The target is the ribonuclease VapC from Pseudomonadota.

Target sequence: MIAVVDASVAIKWFLFFRPDEDHADLALKILEETVLGKLKLVQPPHFIAEVAAVLARIKPDEAQDDLLDLLNIERGTVDTPEIHATALELAIRHQHHLFDTLYHAVALHTPGAILITADQRYFDKAKGEGRVILLSDWAPAA

Starting binder sequence: MNRILERVREYIKDNAPTLEEELRRLEREGVMSSEEMEEAKRELRSDDGAIDILFYLLREYPSVKEVLKRRAAEQ

This is the structural model for those sequences.
Amino acid sequence: MIAVVDASVAIKWFLFFRPDEDHADLALKILEETVLGKLKLVQPPHFIAEVAAVLARIKPDEAQDDLLDLLNIERGTVDTPEIHATALELAIRHQHHLFDTLYHAVALHTPGAILITADQRYFDKAKGEGRVILLSDWAPAA
Amino acid sequence: MNRILERVREYIKDNAPTLEEELRRLEREGVMSSEEMEEAKRELRSDDGAIDILFYLLREYPSVKEVLKRRAAEQ
């Protein structure tokens, strides 16, 4: 399986110790599937910076150590003119931030890829475009 | 090999005594069978099952959430 995760999913990797963090188990299962070679992550270039910005705000004391762990996650990085063009079209069509629609554009331009998001508002807006699922609806391979 | 997953497993290991005490309490109160309690204790100490059983317990038993919150506040 090829997946794109946005910051709403990836941040859960660093919030597992919060008992009320919804679906942290599923987010961690994505990492387990990557280690097993059952899932390949493909990301836009701004992914690291976006997650790091959230970490800096919500857990500044651990953010540097978390960043090192994030940087070491095995992933592909893709950045093409077609991805930017599609991301811009999605942002205009759905009145949604470009940095968020870039994740979906990567999935739409990567054969076999699906965006996994915990952003309900984006999913509700953009589900008709295809290649996007909620983290809550994702399941590891059998 | 994956540092994030190692940190999660270490968290579970560090909290295992607290979690096992709560499992024994749930069993004494009849909320959890002896068989279910022993299986959960075994899974908490496994490499492959610890993450799954932690989050199962958090979903199914509100008191498990509360004991972890209380332990975190004590540190």
């Amino acid at each position: 399986m090829i997946a794109v995760v946005d910051a709403s999913v990836a941040i859960k990797w660093f919030l597992f110790f919060r008992p009320d963090e919804d679906h942290a188990d599923l987010a961690l299962k994505i990492l387990e599937e990557t280690v097993l070679g059952k899932l390949k992550l493909v990301q836009p270039p701004h992914f690291i910076a976006e997650v790091a910005a959230v970490l800096a705000r919500i857990k500044p004391d651990e953010a540097q150590d978390d960043l090192l762990d994030l940087l070491n996650i095995e992933r592909g990085t893709v950045d093409t003119p077609e991805i930017h063009a599609t991301a811009l079209e999605l942002a205009i069509r759905h009145q949604h931030h470009l940095f968020d629609t870039l994740y979906h554009a990567v999935a739409l331009h990567t054969p076999g890829a699906i965006l996994i998001t915990a952003d309900q508002r984006y999913f509700d807006k953009a589900k008709g475009e295809g290649r996007v699922i909620l983290l809550s609806d994702w399941a590891p391979a059998a | 090999m994956n540092r994030i997953l190692e940190r999660v497993r270490e968290y579970i290991k560090d909290n295992a005594p607290t979690l096992e005490e709560e499992l024994r309490r749930l069993e004494r109160e009849g909320v959890m069978s002896s068989e279910e309690m022993e299986e959960a204790k075994r899974e908490l100490r496994s490499d492959d099952g610890a993450i799954d059983i932690l989050f199962y317990l958090l979903r199914e038993y509100p008191s498990v959430k509360e004991v972890l919150k209380r332990r975190a506040a004590e540190q």

Every structure here is computed, and each effect reflects how a modelled interface is rated rather than any measurement.

The first candidate, Leu5Ile/Tyr11His/Arg59Phe, sharply reduces predicted binding. In the binder's first helix, Ile5 still meets target Leu31 and Glu32, but His11 keeps only Phe17 of the target's Phe16/Phe17 loop. In the third helix, Phe59 cannot replace the arginine's salt bridge to target Asp25. Binder Lys65 and Lys69 also lose their bridges to target Asp20, so the damage is distributed and no single substitution can be blamed.

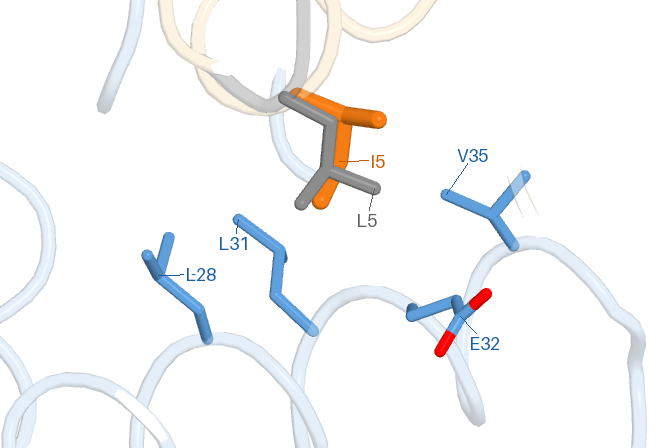
Leu5Ile near target Leu31 and Glu32, with the old side chain gray, the new one orange and target residues blue. Here and below, any dashes link polar atoms that lie close in one sampled model; the description keeps to bonds found in a majority of the models.

With Arg3Asn/Arg7Tyr, predicted binding is reduced. Binder Arg3 only grazes target Asp69, whereas Arg7 forms salt bridges with Asp66 and Asp69. Asn3 makes no lasting contact and Tyr7 merely brushes target Phe16, so removing positive charge from this acidic patch is the likely cost.

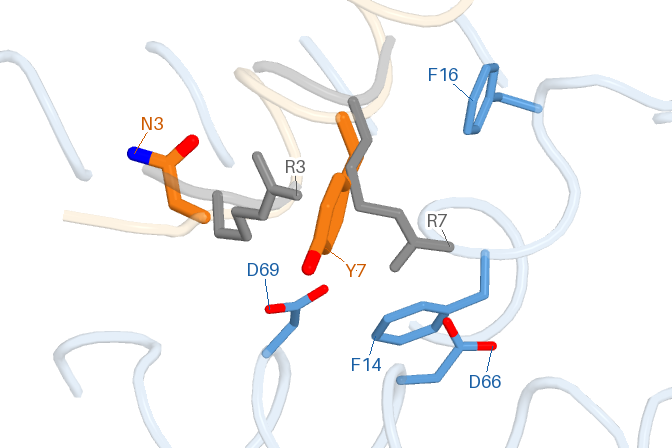
Arg3Asn and Arg7Tyr with target Phe14, Phe16, Asp66 and Asp69.

Val8Ile alone greatly reduces predicted binding. Either side chain sits against target Phe16 and Leu28, yet the binder's fourth helix loses its salt bridges to target Asp20. I infer a tight site, where even an extra methylene shifts how the binder sits.

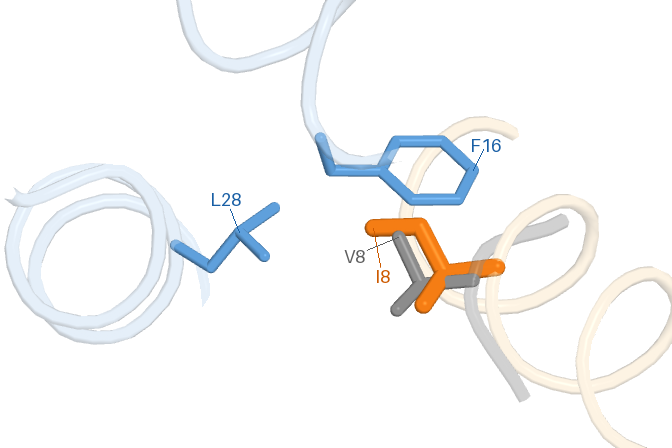
Val8Ile beside target Phe16 and Leu28.

Predicted binding also falls steeply with Val8Phe/Asp52Glu/Lys69Arg. Binder Phe8 retains the valine's partners but brings far more bulk. Glu52, in the third helix, loses the aspartate's bridge to target Lys29, and Arg69 stays against target Pro19 without bridging to Asp20. Conserving charge evidently does not guarantee an ion pair.

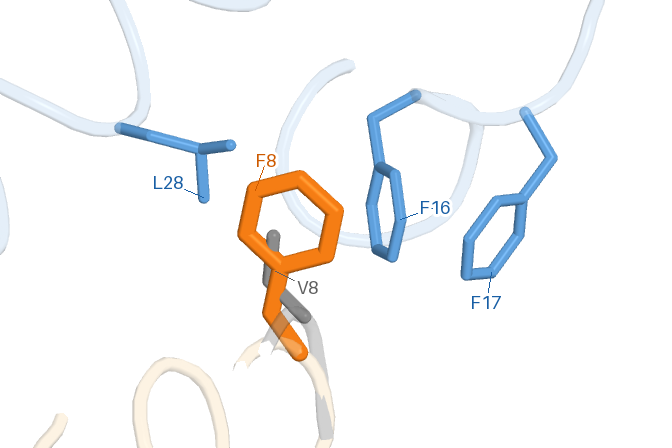
Val8Phe with target Phe16, Phe17 and Leu28.

Ile4Met/Val8Tyr/Arg59Tyr leaves predicted binding much reduced, and the binder cannot be placed reliably. In the incumbent, still the starting design, Ile4 nestles among target Trp13, Phe14, Leu31, Asp69 and Ile73. Putting a flexible methionine there, enlarging position 8 and removing the charge at 59 could each contribute.

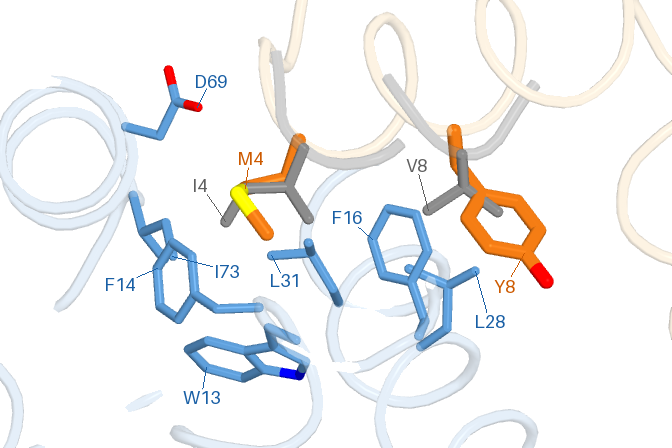
Ile4Met and Val8Tyr with target Trp13, Phe14, Phe16, Leu28, Leu31 and Ile73.

Asp52Leu/Leu58Glu brings another large reduction in predicted binding. Binder Leu52 gives up the bridge to target Lys29, and Glu58 loses the leucine's light touch on Pro19. The binder's bridges from Arg59 to Asp25 and from Lys65 and Lys69 to Asp20 vanish too, perhaps because a new carboxylate is unwelcome near that acidic stretch of target.

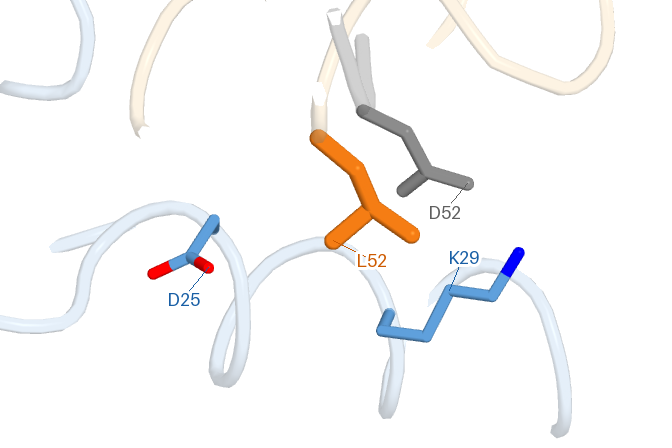
Asp52Leu near target Asp25 and Lys29.

For Arg9Leu/Phe55Arg/Arg59His, predicted binding is reduced. Binder Arg55 takes over the salt bridge to target Asp25 that His59 no longer makes, but abandons the phenylalanine's contacts with Ala24 and Leu28. Bridges from binder Arg9 to Glu32 and Lys65 to Asp20 also disappear. The relocated ion pair apparently cannot cover these losses.

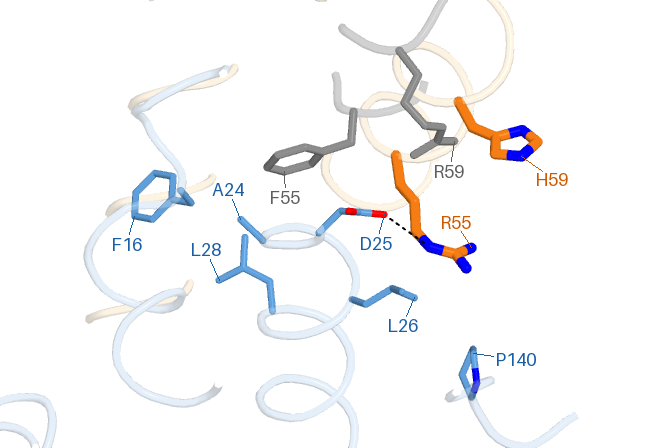
Phe55Arg and Arg59His around target Ala24, Asp25, Leu26 and Leu28.

Arg3His/Leu5Phe lowers predicted binding. Binder His3 grazes target Asp69 as the arginine did, while Phe5 adds Leu28 to the leucine's partners, Leu31 and Glu32. However, binder Ile4 loses target Ile73 and Arg9 loses Glu32, suggesting that the ring gains its contact by disturbing its neighbours.

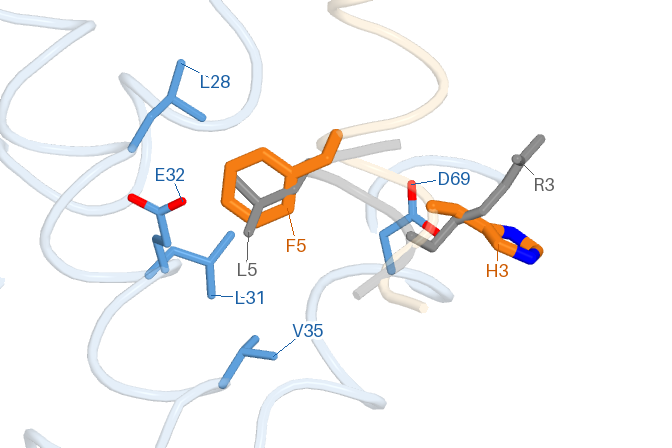
Arg3His and Leu5Phe with target Leu28, Leu31, Glu32, Val35 and Asp69.

Predicted binding drops heavily with Arg7Tyr/Phe55Ile/Arg59Met, which yields no trustworthy binding geometry. The new contacts are therefore unknown, but the binder has shed the charges facing target Asp66, Asp69 and Asp25, along with the ring covering Ala24 and Leu28.

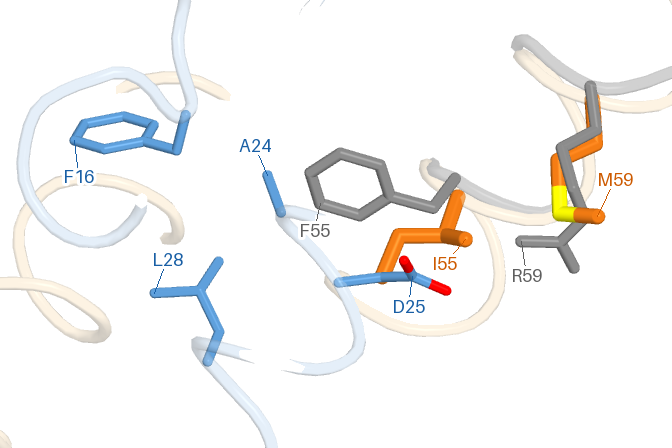
Phe55Ile and Arg59Met, overlaid on the earlier design's pose, near target Ala24, Asp25 and Leu28.

Arg7Lys improves predicted binding and becomes the incumbent. Binder Arg7 paired with target Asp66 and Asp69 but lay close to the target's own Lys59. Lysine keeps those bridges, adds Asp65 and avoids the like-charge approach. Its compact ammonium group seems to suit the acidic cluster better than a broad guanidinium.

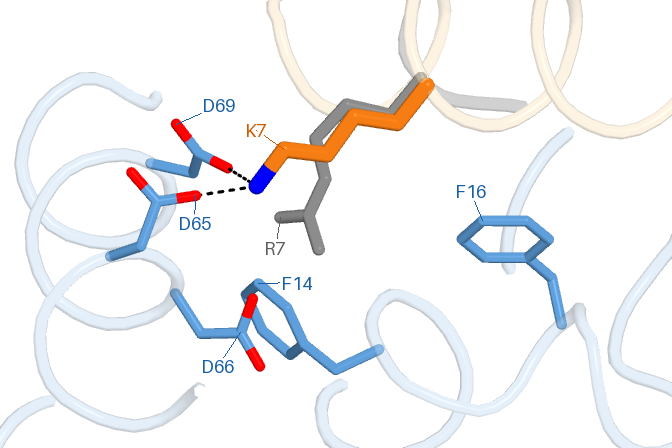
Arg7Lys with target Asp65, Asp66 and Asp69.

On this new background, Leu5Arg/Lys65Ile strongly reduces predicted binding. Binder Arg5 bridges to target Glu32, but Arg9 loses that same partner, and the leucine's hydrophobic contact with Leu31 is gone. Ile65 keeps target Pro19 while giving up Asp20. New bridges from binder Arg3 to target Asp65 and Asp69 do not compensate.

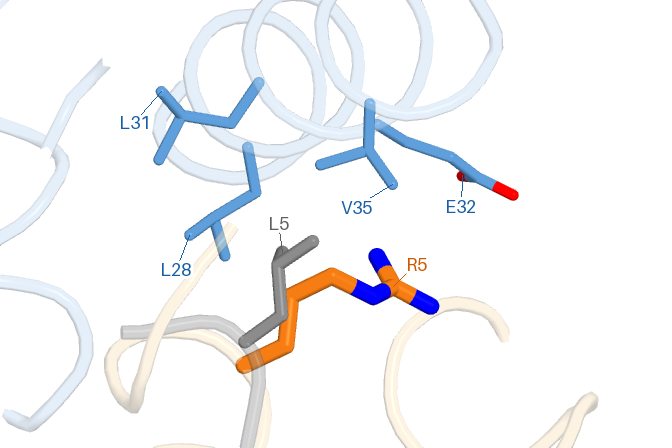
Leu5Arg beside target Leu28, Leu31, Glu32 and Val35.

Lys7Ile/Phe55Lys/Lys69Met reduces predicted binding severely, leaving the binder's position uncertain. The likely trouble is mismatched chemistry: nonpolar side chains replace the binder lysines serving the target's acidic cluster and Asp20, while a charge replaces the ring against Leu28.

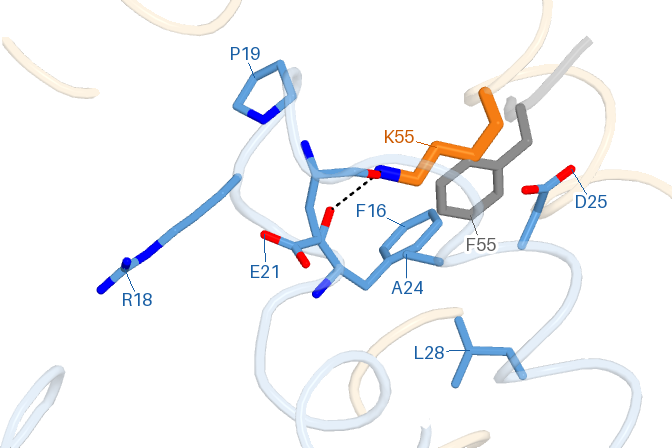
Phe55Lys with target Phe16, Ala24, Asp25 and Leu28.

With Tyr11Phe/Lys65Met, predicted binding declines. Binder Phe11 preserves the aromatic contacts with target Phe16 and Phe17, and Met65 still meets Pro19. However, neither position 65 nor binder Lys69 now bridges to target Asp20, and binder Asn2 slips off Leu31. The lost charge and the missing tyrosine hydroxyl could each matter.

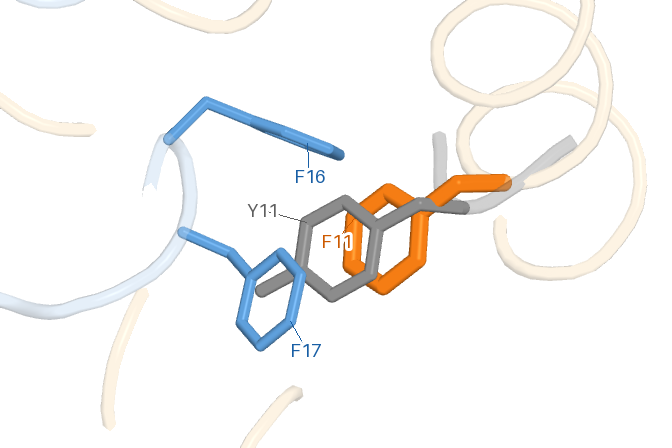
Tyr11Phe against target Phe16 and Phe17.

Phe55Leu by itself causes a large fall in predicted binding. The leucine reaches target Asp25 but not Ala24 or Leu28, and binder Lys7 loses Asp66, although Arg3 gains bridges to Asp65 and Asp69. Hydrophobicity alone appears insufficient here; the target helix seems to need the ring's breadth and reach.

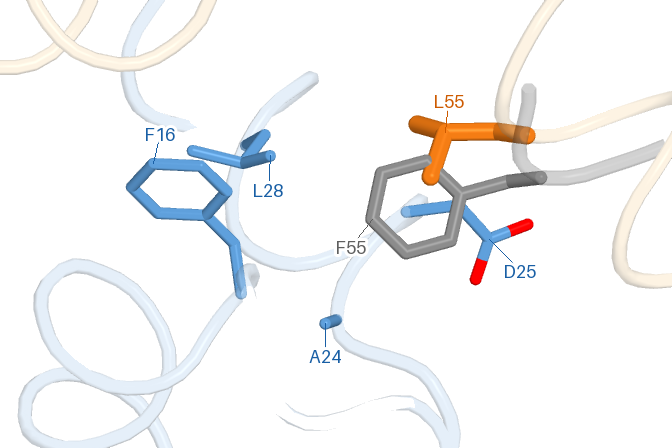
Phe55Leu near target Ala24, Asp25 and Leu28.

Predicted binding improves with Ile12Val/Asp52Ser/Leu54Tyr, and all of these substitutions carry forward. Binder position 12 stays clear of the target. Ser52 weakens the contact with target Lys29 but removes a negative charge near Glu32. Tyr54 brushes target Phe16, which binder Lys7 now also contacts, while Arg9 loses its bridge to Glu32. Less repulsion and better cover of Phe16 are plausible gains, though they cannot be separated.

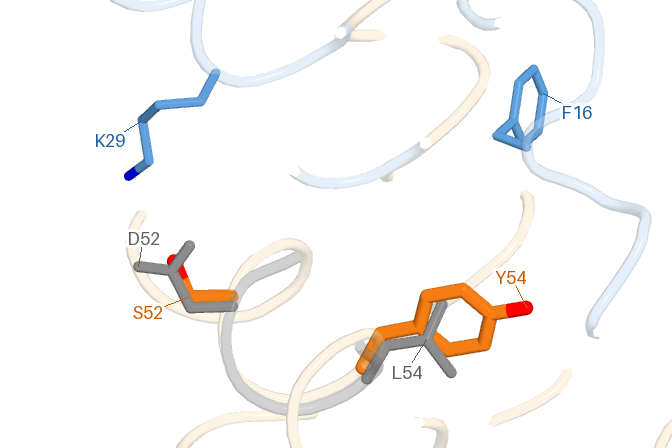
Asp52Ser and Leu54Tyr with target Phe16 and Lys29.

Lys41Ile/Ile51Val improves predicted binding further and replaces the incumbent. Position 41, in the binder's second helix, has no stable target contact before or after, and Val51 loses a faint one with target Glu32. Binder Lys69 gains contact with Pro19, while Lys7 loses Phe16 and Asp66. These contacts do not explain the improvement.

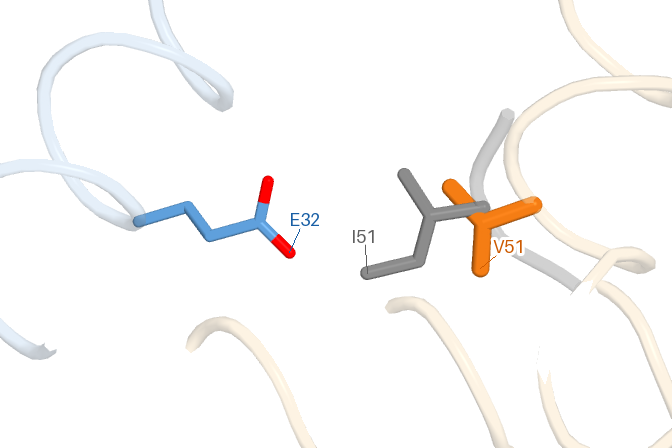
Ile51Val near target Glu32.

The best design overall thus carries Arg7Lys/Ile12Val/Lys41Ile/Ile51Val/Asp52Ser/Leu54Tyr, with a confidently modelled interface and predicted binding greatly improved over the start.

Final binder sequence: MNRILEKVREYVKDNAPTLEEELRRLEREGVMSSEEMEEAIRELRSDDGAVSIYFYLLREYPSVKEVLKRRAAEQ

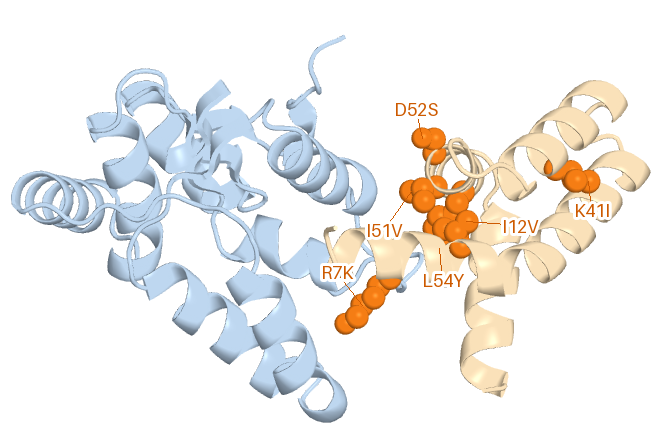
The final complex, with the target pale blue, the binder pale orange and side chains that differ from the start as orange spheres.

Against VapC, the predictions favor a closely fitted hydrophobic centre. Binder Ile4 occupies the patch around target Trp13, Phe14, Leu31 and Ile73, Leu5 covers Leu31, and a small Val8 fits against Phe16 and Leu28. Tyr11 meets target Phe16 and Phe17, hydrogen-bonding to the Phe17 backbone in the final model, while Phe55 lies across Asp25 and Leu28. The evidence is cleanest for valine at 8 and phenylalanine at 55, where even conservative single substitutions are costly.

Around that centre, the predictions favor positive charge facing the target's aspartates: binder Lys7, in preference to arginine, for Asp65 and Asp69, Arg59 for Asp25, and Lys69 for Asp20, with Leu58, Lys65 and Lys69 against target Pro19. The salt bridges to target Lys29 and Glu32 appear dispensable, and serine is well tolerated at binder position 52. The changes to avoid are enlarging position 8, losing the ring at 55 and, on evidence from combined substitutions, neutralising those basic residues or trading hydrophobic contact for an extra ion pair.